# Editing a minibinder against a PucR family transcriptional regulator

The target is the PucR family purine catabolism regulatory protein of Candidatus Hakubella thermalkaliphila, or possibly one domain of it.

Target sequence: MSVTVRDVLSLEVMKPAKLLAGKDGLGRKVRWVHVSDVPEPTRWLVGEEFILTNAVCISHEEALQEKFIYELESINAAGVAISCGGPFLKHVTEGMKRIANSFSLPLIELPWELRFVDIY

Starting binder sequence: GSEKELEERVRELKKEYEKVRKEIEKGIKRVRKKAKKKGNGITLRKIKNVEQLMEDLDEFIREFADEISESDLEEQLLKLKVLKRFLKKLEKEQ

Predicted structure:
Amino acid sequence: MSVTVRDVLSLEVMKPAKLLAGKDGLGRKVRWVHVSDVPEPTRWLVGEEFILTNAVCISHEEALQEKFIYELESINAAGVAISCGGPFLKHVTEGMKRIANSFSLPLIELPWELRFVDIY
Amino acid sequence: GSEKELEERVRELKKEYEKVRKEIEKGIKRVRKKAKKKGNGITLRKIKNVEQLMEDLDEFIREFADEISESDLEEQLLKLKVLKRFLKKLEKEQ
Repeated sequence: MSVTVRDVLSLEVMKPAKLLAGKDGLGRKVRWVHVSDVPEPTRWLVGEEFILTNAVCISHEEALQEKFIYELESINAAGVAISCGGPFLKHVTEGMKRIANSFSLPLIELPWELRFVDIY
Repeated sequence: GSEKELEERVRELKKEYEKVRKEIEKGIKRVRKKAKKKGNGITLRKIKNVEQLMEDLDEFIREFADEISESDLEEQLLKLKVLKRFLKKLEKEQ
């Protein structure tokens, strides 16, 4: 039985999560959950990953944030959840939402206080 | 590199961008034609998304044409190649 992004969002731990873009992609299969805080995430991925990140490597420049969404689509990621409101990215930007919506790539915002270990 | 080598590299990247862009345009025509025949409104909408994103890339290049760096152009080319791959996915899903 395949797990989808919709299933991941239905988890009790994901109750504080906000789906900000890519609603049409909620049926994407999740084969893996992967924490990615490195600049080149595509090198190690096989596809269908649900990505968790605190955005530390991309938080300082909007162009990097938008490029990251393109890169996620290029590797067939299932979706991405970004921890915001802490020391790095304050919130998911409108540019990120627009690009994610264009690819139907689920883009989720997590409160900073939600720990990744509680998800995977 | 020298300034001449950098200018040649930028010129080569612009040629590659146009080549990939033309390939995408041909693919859009092909996929749209099939999607219209099948009445596939979802695919038709996603093609419009590809067209809009491609226009955003083109607009960046036009706005900064005299100032565009090699790294900026490489980034736009990378994004354009992602659009090409996405279009191929749409074609396969039909």

Every structure, gain, loss and neutral result below is computed rather than measured.

## Candidate 1

Problem. The starting binder is the first parent. What does L77V, in its helix 3, do?

Solution. It is predicted to leave binding about the same. Neither leucine nor the smaller valine makes steady contact with the target, which probably explains the tolerance. The parent stays until a candidate surpasses it.

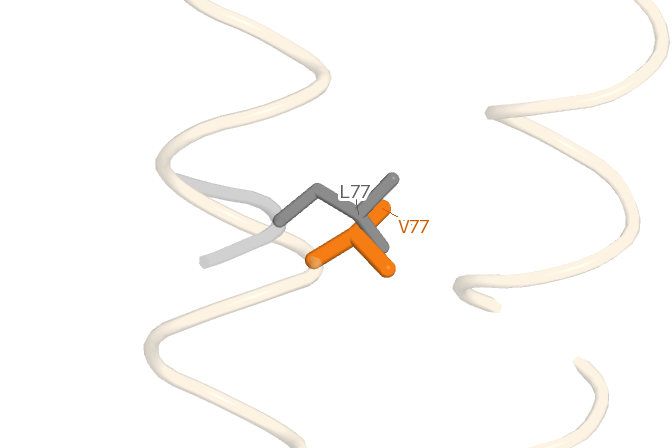
L77V has no target residue near enough to draw; close-ups show the old side chain in gray, the new in orange and target residues in blue. Here and below, any dashes link polar atoms that lie close in one sampled model; the text goes by what most predictions agree on, which may be fewer bonds.

## Candidate 2

Problem. How does the charge reversal K46E in binder helix 2 fare?

Solution. The calculation disfavors it. Lysine only grazes target S104, whereas glutamate forms a hydrogen bond with it. The contacts do not explain the loss, but they show that a new hydrogen bond need not improve a design.

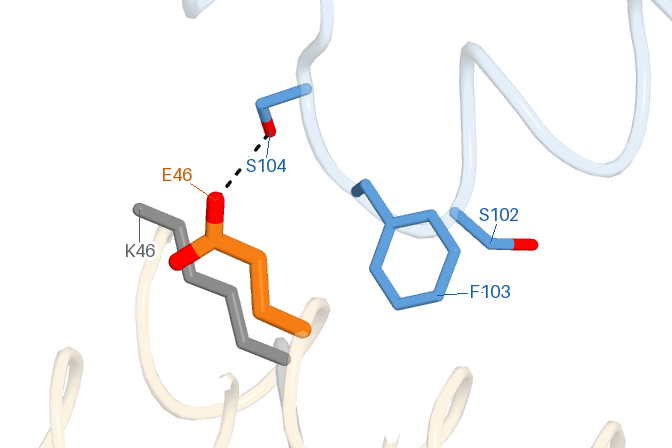
K46E with target S102, F103 and S104.

## Candidate 3

Problem. What follows from L57Y+K79P, in binder helices 2 and 3?

Solution. The pair is predicted to destabilize the complex greatly. In the parent, L57 brushes target Y70 and K79 rests against it; the candidate cannot be placed reliably. Proline may distort the helix, or tyrosine may crowd the site, but their effects cannot be separated.

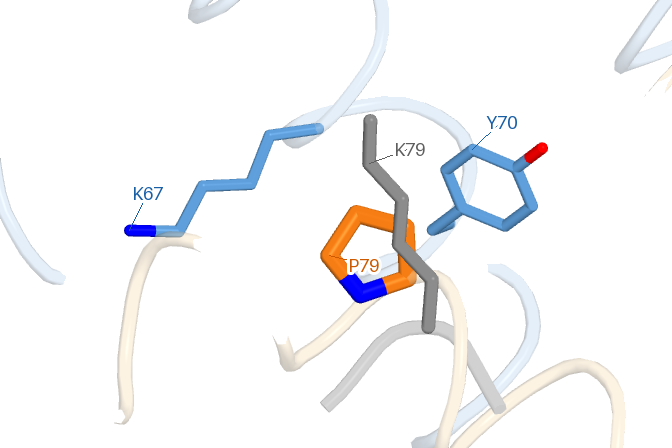
K79P with target K67 and Y70.

## Candidate 4

Problem. What happens with K79L alone?

Solution. Affinity is expected to fall sharply. Lysine lies against target Y70, while leucine leaves the binder's placement uncertain. Lysine's flexible carbon chain and charged tip may suit this aromatic patch in a way a shorter, branched hydrocarbon does not.

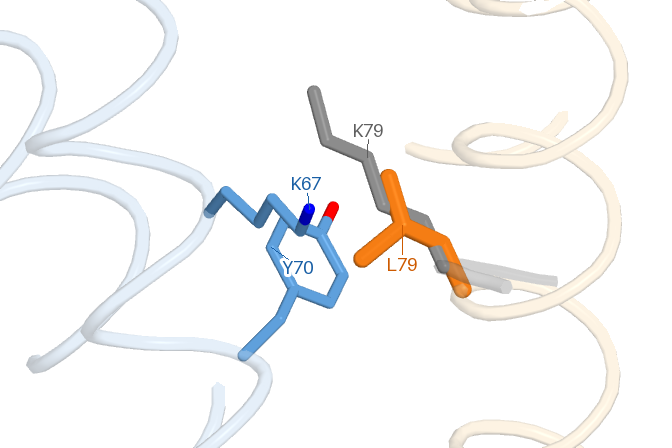
K79L laid onto the parent's pose, with target K67 and Y70.

## Candidate 5

Problem. K79Y+R85L removes two positive charges from binder helix 3. What is the effect?

Solution. The candidate is far inferior by the score. The parent's K79 meets target Y70 and its R85 meets target S74, but no dependable arrangement emerges for their replacements. Candidate 4 makes the loss of K79 a plausible cause, though R85L may contribute.

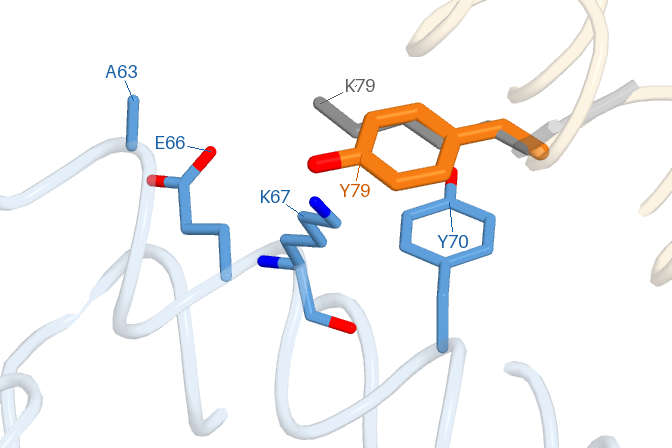
K79Y laid onto the parent's pose, with target A63, E66, K67 and Y70.

## Candidate 6

Problem. How does E75L+L83V, both in binder helix 3, compare with the parent?

Solution. The two are about level by the score, so the parent stays. Leucine keeps glutamate's contact with target K67. The shorter V83 loses target Y70 but retains target F103, suggesting that this position's reach to the tyrosine is dispensable, at least in this pairing.

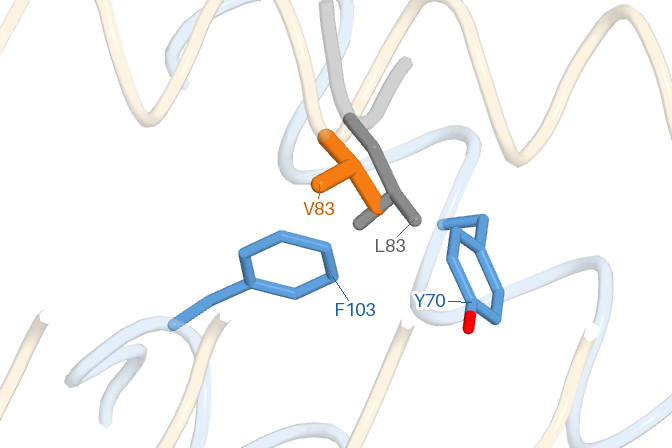
L83V with target Y70 and F103.

## Candidate 7

Problem. What does L53M do in binder helix 2?

Solution. Expected affinity hardly changes, and the edit is not kept. Like leucine, methionine sits against target S102 and F103, and it also reaches target Y70. A flexible hydrophobic side chain of similar bulk seems to fit, without profiting from the extra contact.

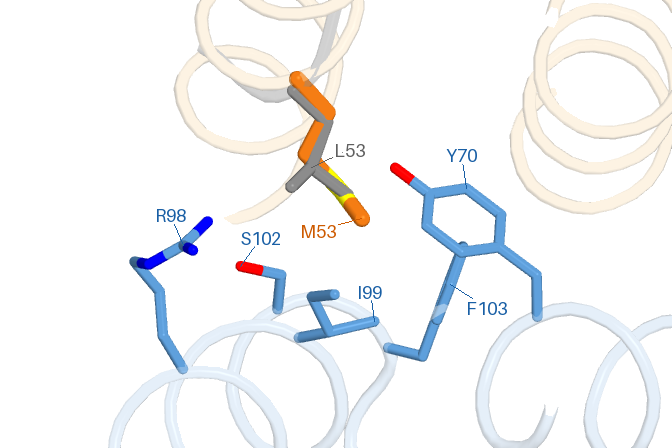
L53M with target Y70, R98, I99, S102 and F103.

## Candidate 8

Problem. What is the outcome of N49Y+R85Q, in binder helices 2 and 3?

Solution. The pair is predicted to weaken binding severely. The parent's N49 nestles against target S102 and hydrogen-bonds to its backbone, while R85 touches target S74. The candidate has no trustworthy placement. A bulky ring may not fit the asparagine's niche, although this pair alone cannot assign blame.

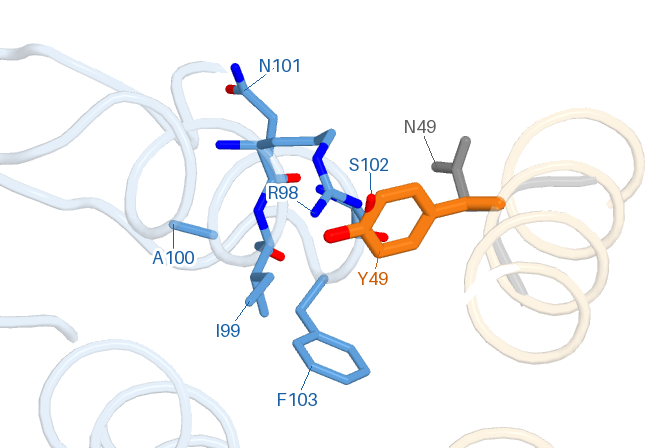
N49Y laid onto the parent's pose, with target R98 through F103.

## Candidate 9

Problem. L53T+L78E puts polar residues into binder helices 2 and 3. How does the complex respond?

Solution. The edits are predicted to destabilize it. T53 hydrogen-bonds to target S102 but gives up leucine's packing with target S102 and F103. Binder position 78 has no steady target contact before or after.

Elsewhere, binder N49 gains a hydrogen bond to the backbone of target N101, but binder D56 loses its salt bridge to target R98, and binder E75 leaves target K67. The new hydrogen bonds apparently do not repay these losses.

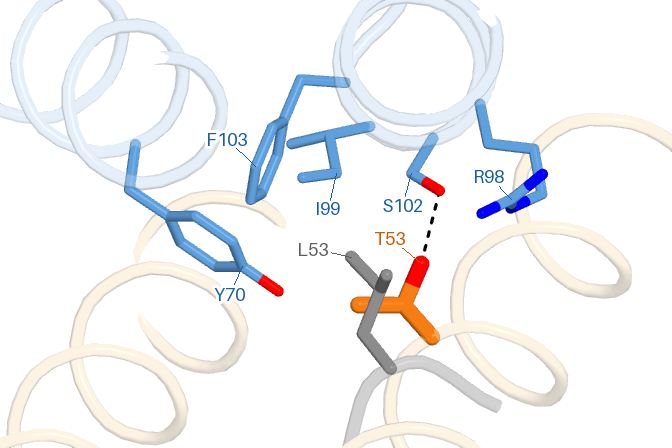
L53T with target Y70, R98, I99, S102 and F103.

## Candidate 10

Problem. What does N49Y+K89P, in binder helices 2 and 3, do?

Solution. It is strongly disfavored by the calculation, with no reliable bound arrangement. The edits remove both the asparagine that bonds to target S102 and a lysine that forms a salt bridge with target E73 and a hydrogen bond with target N76. Proline may also disrupt the helix. Either edit could be responsible.

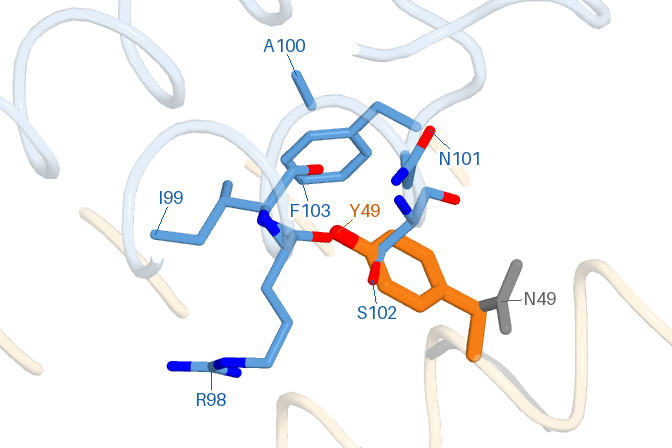
N49Y overlaid on the parent's pose, beside target R98 through F103.

## Candidate 11

Problem. How does L53T fare without L78E?

Solution. It is expected to reduce affinity greatly, and the binder's position becomes uncertain. Since methionine is tolerated, threonine is probably too short and polar to replace leucine against target S102 and F103. The contacts do not explain why the loss is milder with L78E.

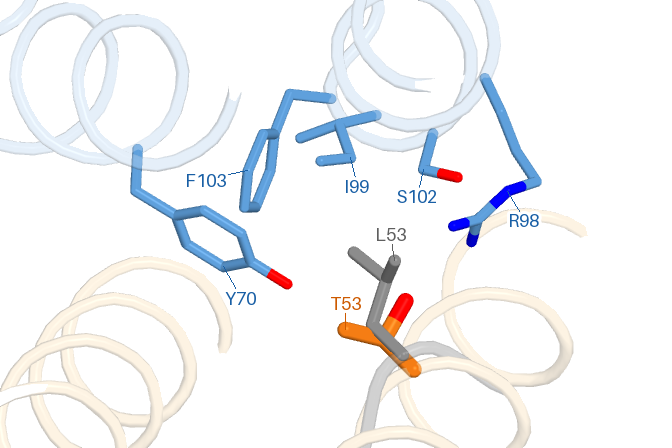
L53T laid onto the parent's pose, with target Y70, R98, I99, S102 and F103.

## Candidate 12

Problem. What comes of L83I+K89F in binder helix 3?

Solution. Binding is predicted to weaken greatly, and no convincing placement is found. The parent's L83 contacts target Y70 and F103, where isoleucine's different branching may fit poorly. Phenylalanine removes a positive charge near target R28, but cannot reproduce lysine's polar bonds to target E73 and N76. Neither edit is tested alone.

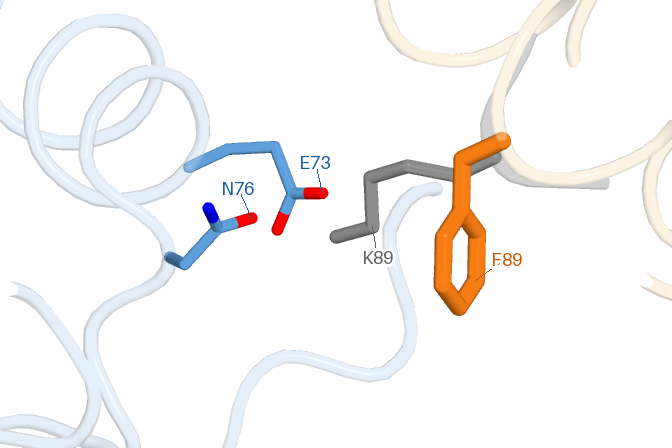
K89F laid onto the parent's pose, with target E73 and N76.

## Candidate 13

Problem. G41E adds an acidic side chain to binder helix 2. What results?

Solution. The candidate is inferior by the score. Neither glycine nor glutamate touches the target consistently, so the contacts offer no explanation.

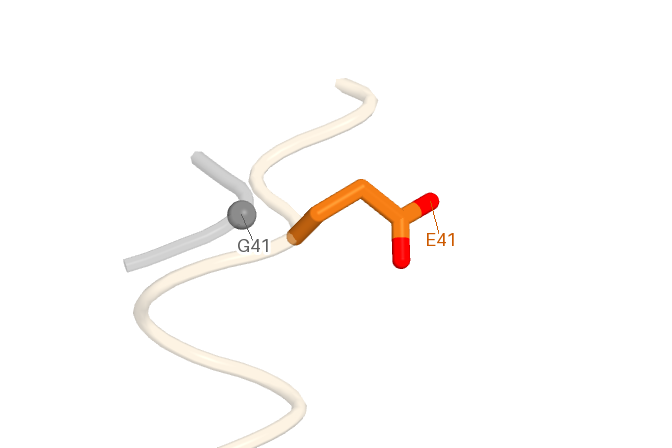
G41E, with no target residue near enough to draw.

## Candidate 14

Problem. How does R85Q, in binder helix 3, fare on its own?

Solution. It is predicted to strengthen binding, and this candidate becomes the parent. Glutamine keeps arginine's contact with target S74 and adds a hydrogen bond to that residue's backbone. The shorter, neutral amide seems better placed to meet the main chain. This also points to N49Y as the damaging edit in candidate 8.

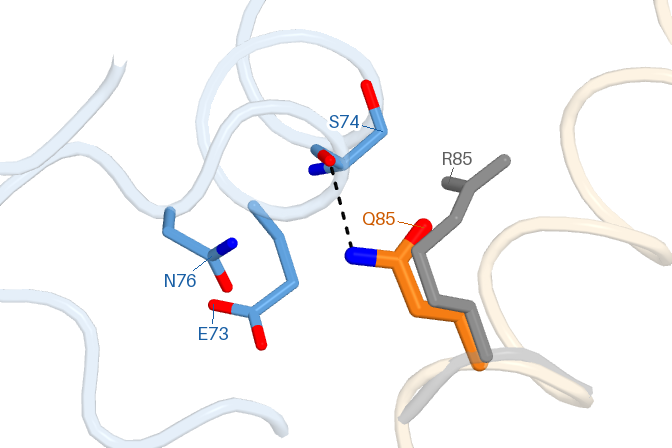
R85Q with target E73, S74 and N76.

## Candidate 15

Problem. With Q85 in place, what does E75I do in binder helix 3?

Solution. The calculation is essentially indifferent, and the parent stays. Isoleucine still touches target K67. Binder K79 gains a salt bridge to target E66, and target E73 gains packing from binder F86 and a backbone hydrogen bond from binder K89. Meanwhile binder V82 loses target F103, so the shifts may offset one another.

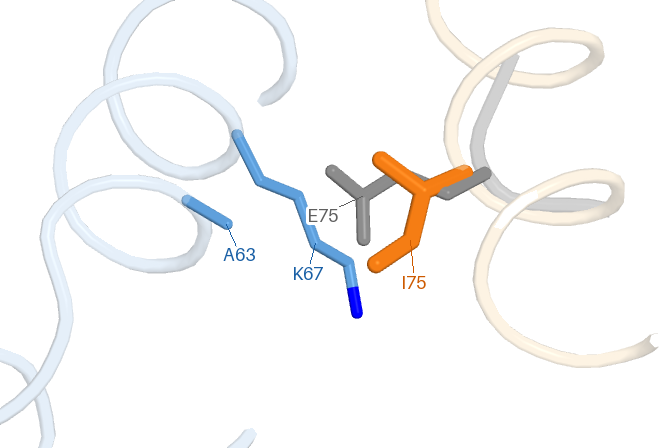
E75I with target A63 and K67.

## Candidate 16

Problem. What is the effect of reversing a binder charge with K79E?

Solution. A large destabilization of the complex is predicted. In this parent K79 lies against target K67 and Y70; with glutamate, the binder has no clear placement. Leucine fares similarly, so the likely cause is the loss of lysine's combined length and positive charge.

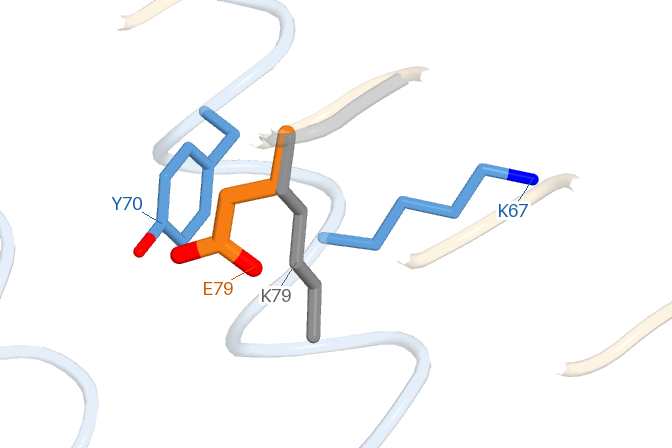
K79E laid onto the parent's pose, with target K67 and Y70.

## Candidate 17

Problem. How does L57I+E75D, in binder helices 2 and 3, compare with the parent?

Solution. The pair is expected to enhance affinity, and both edits are carried forward. I57 only brushes target Y70, as leucine does. D75 keeps the contact with target K67 and adds a salt bridge to it, perhaps because the shorter side chain positions its carboxylate better. That bridge is a plausible source of the gain, but neither edit is isolated.

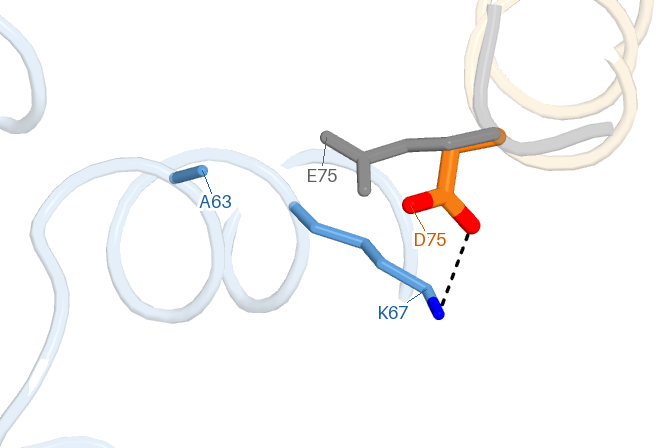
E75D with target A63 and K67.

## Candidate 18

Problem. What happens when F86I replaces an aromatic ring in binder helix 3?

Solution. The calculation strongly disfavors it. Isoleucine still meets target F103 and also touches target E73. However, binder L53 loses target F103, binder L83 loses target Y70 and F103, and binder K89 comes near the like charge of target R28. The ring probably supports the fit of the whole hydrophobic cluster.

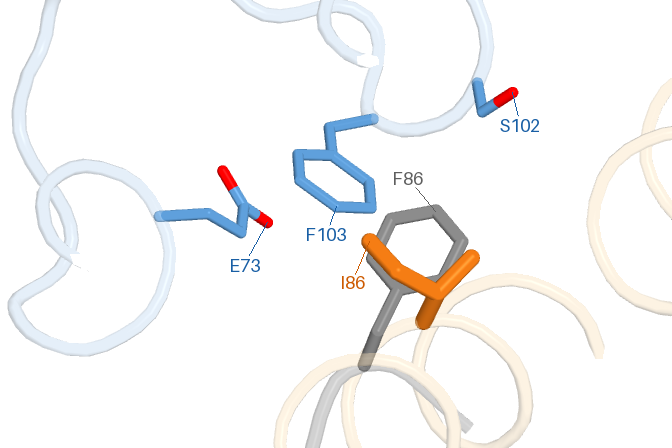
F86I with target E73, S102 and F103.

## What this target wants from a binder

The best design is candidate 17, which carries L57I+E75D+R85Q. It is far superior to the start by the score, and its interface is predicted with confidence.

Final binder sequence: GSEKELEERVRELKKEYEKVRKEIEKGIKRVRKKAKKKGNGITLRKIKNVEQLMEDIDEFIREFADEISESDLEDQLLKLKVLKQFLKKLEKEQ

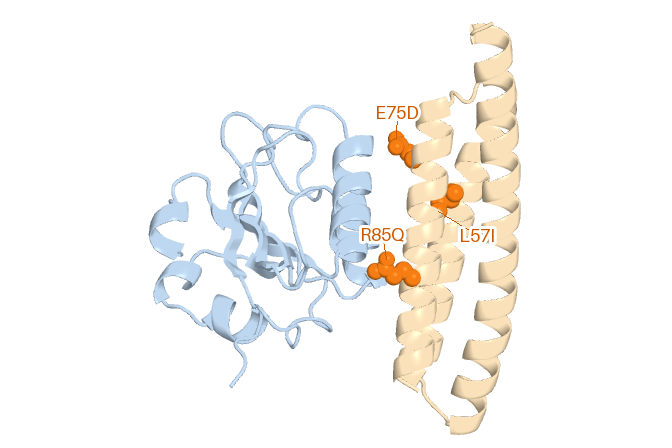
The final complex, with the target in pale blue, the binder in pale orange and side chains that differ from the start as orange spheres.

The predictions favor a hydrophobic cluster of binder L53, V82, L83 and F86 around target F103, with V82 and L83 also covering target Y70. Position 53 accepts leucine or methionine, and position 86 does much better with phenylalanine than isoleucine. Beside this cluster, binder K79 rests on target Y70, and every candidate replacing it is strongly disfavored.

Around that center, the favored design pairs opposite charges: binder R45 with target D24, binder D56 with target R98, binder D75 with target K67, and binder K89 with target E73. Binder amides N49 and Q85 meet target S102 and S74, respectively. Position 75 also tolerates hydrophobic residues, though without predicted gain.

The predictions argue against threonine at binder position 53 and glutamate at 41 or 46. With less certainty, because the edits come in pairs, they also discourage tyrosine at 49, proline in helix 3 and replacement of K89. They favor new polar bonds that leave the existing packing intact, though a new bond alone is no guarantee.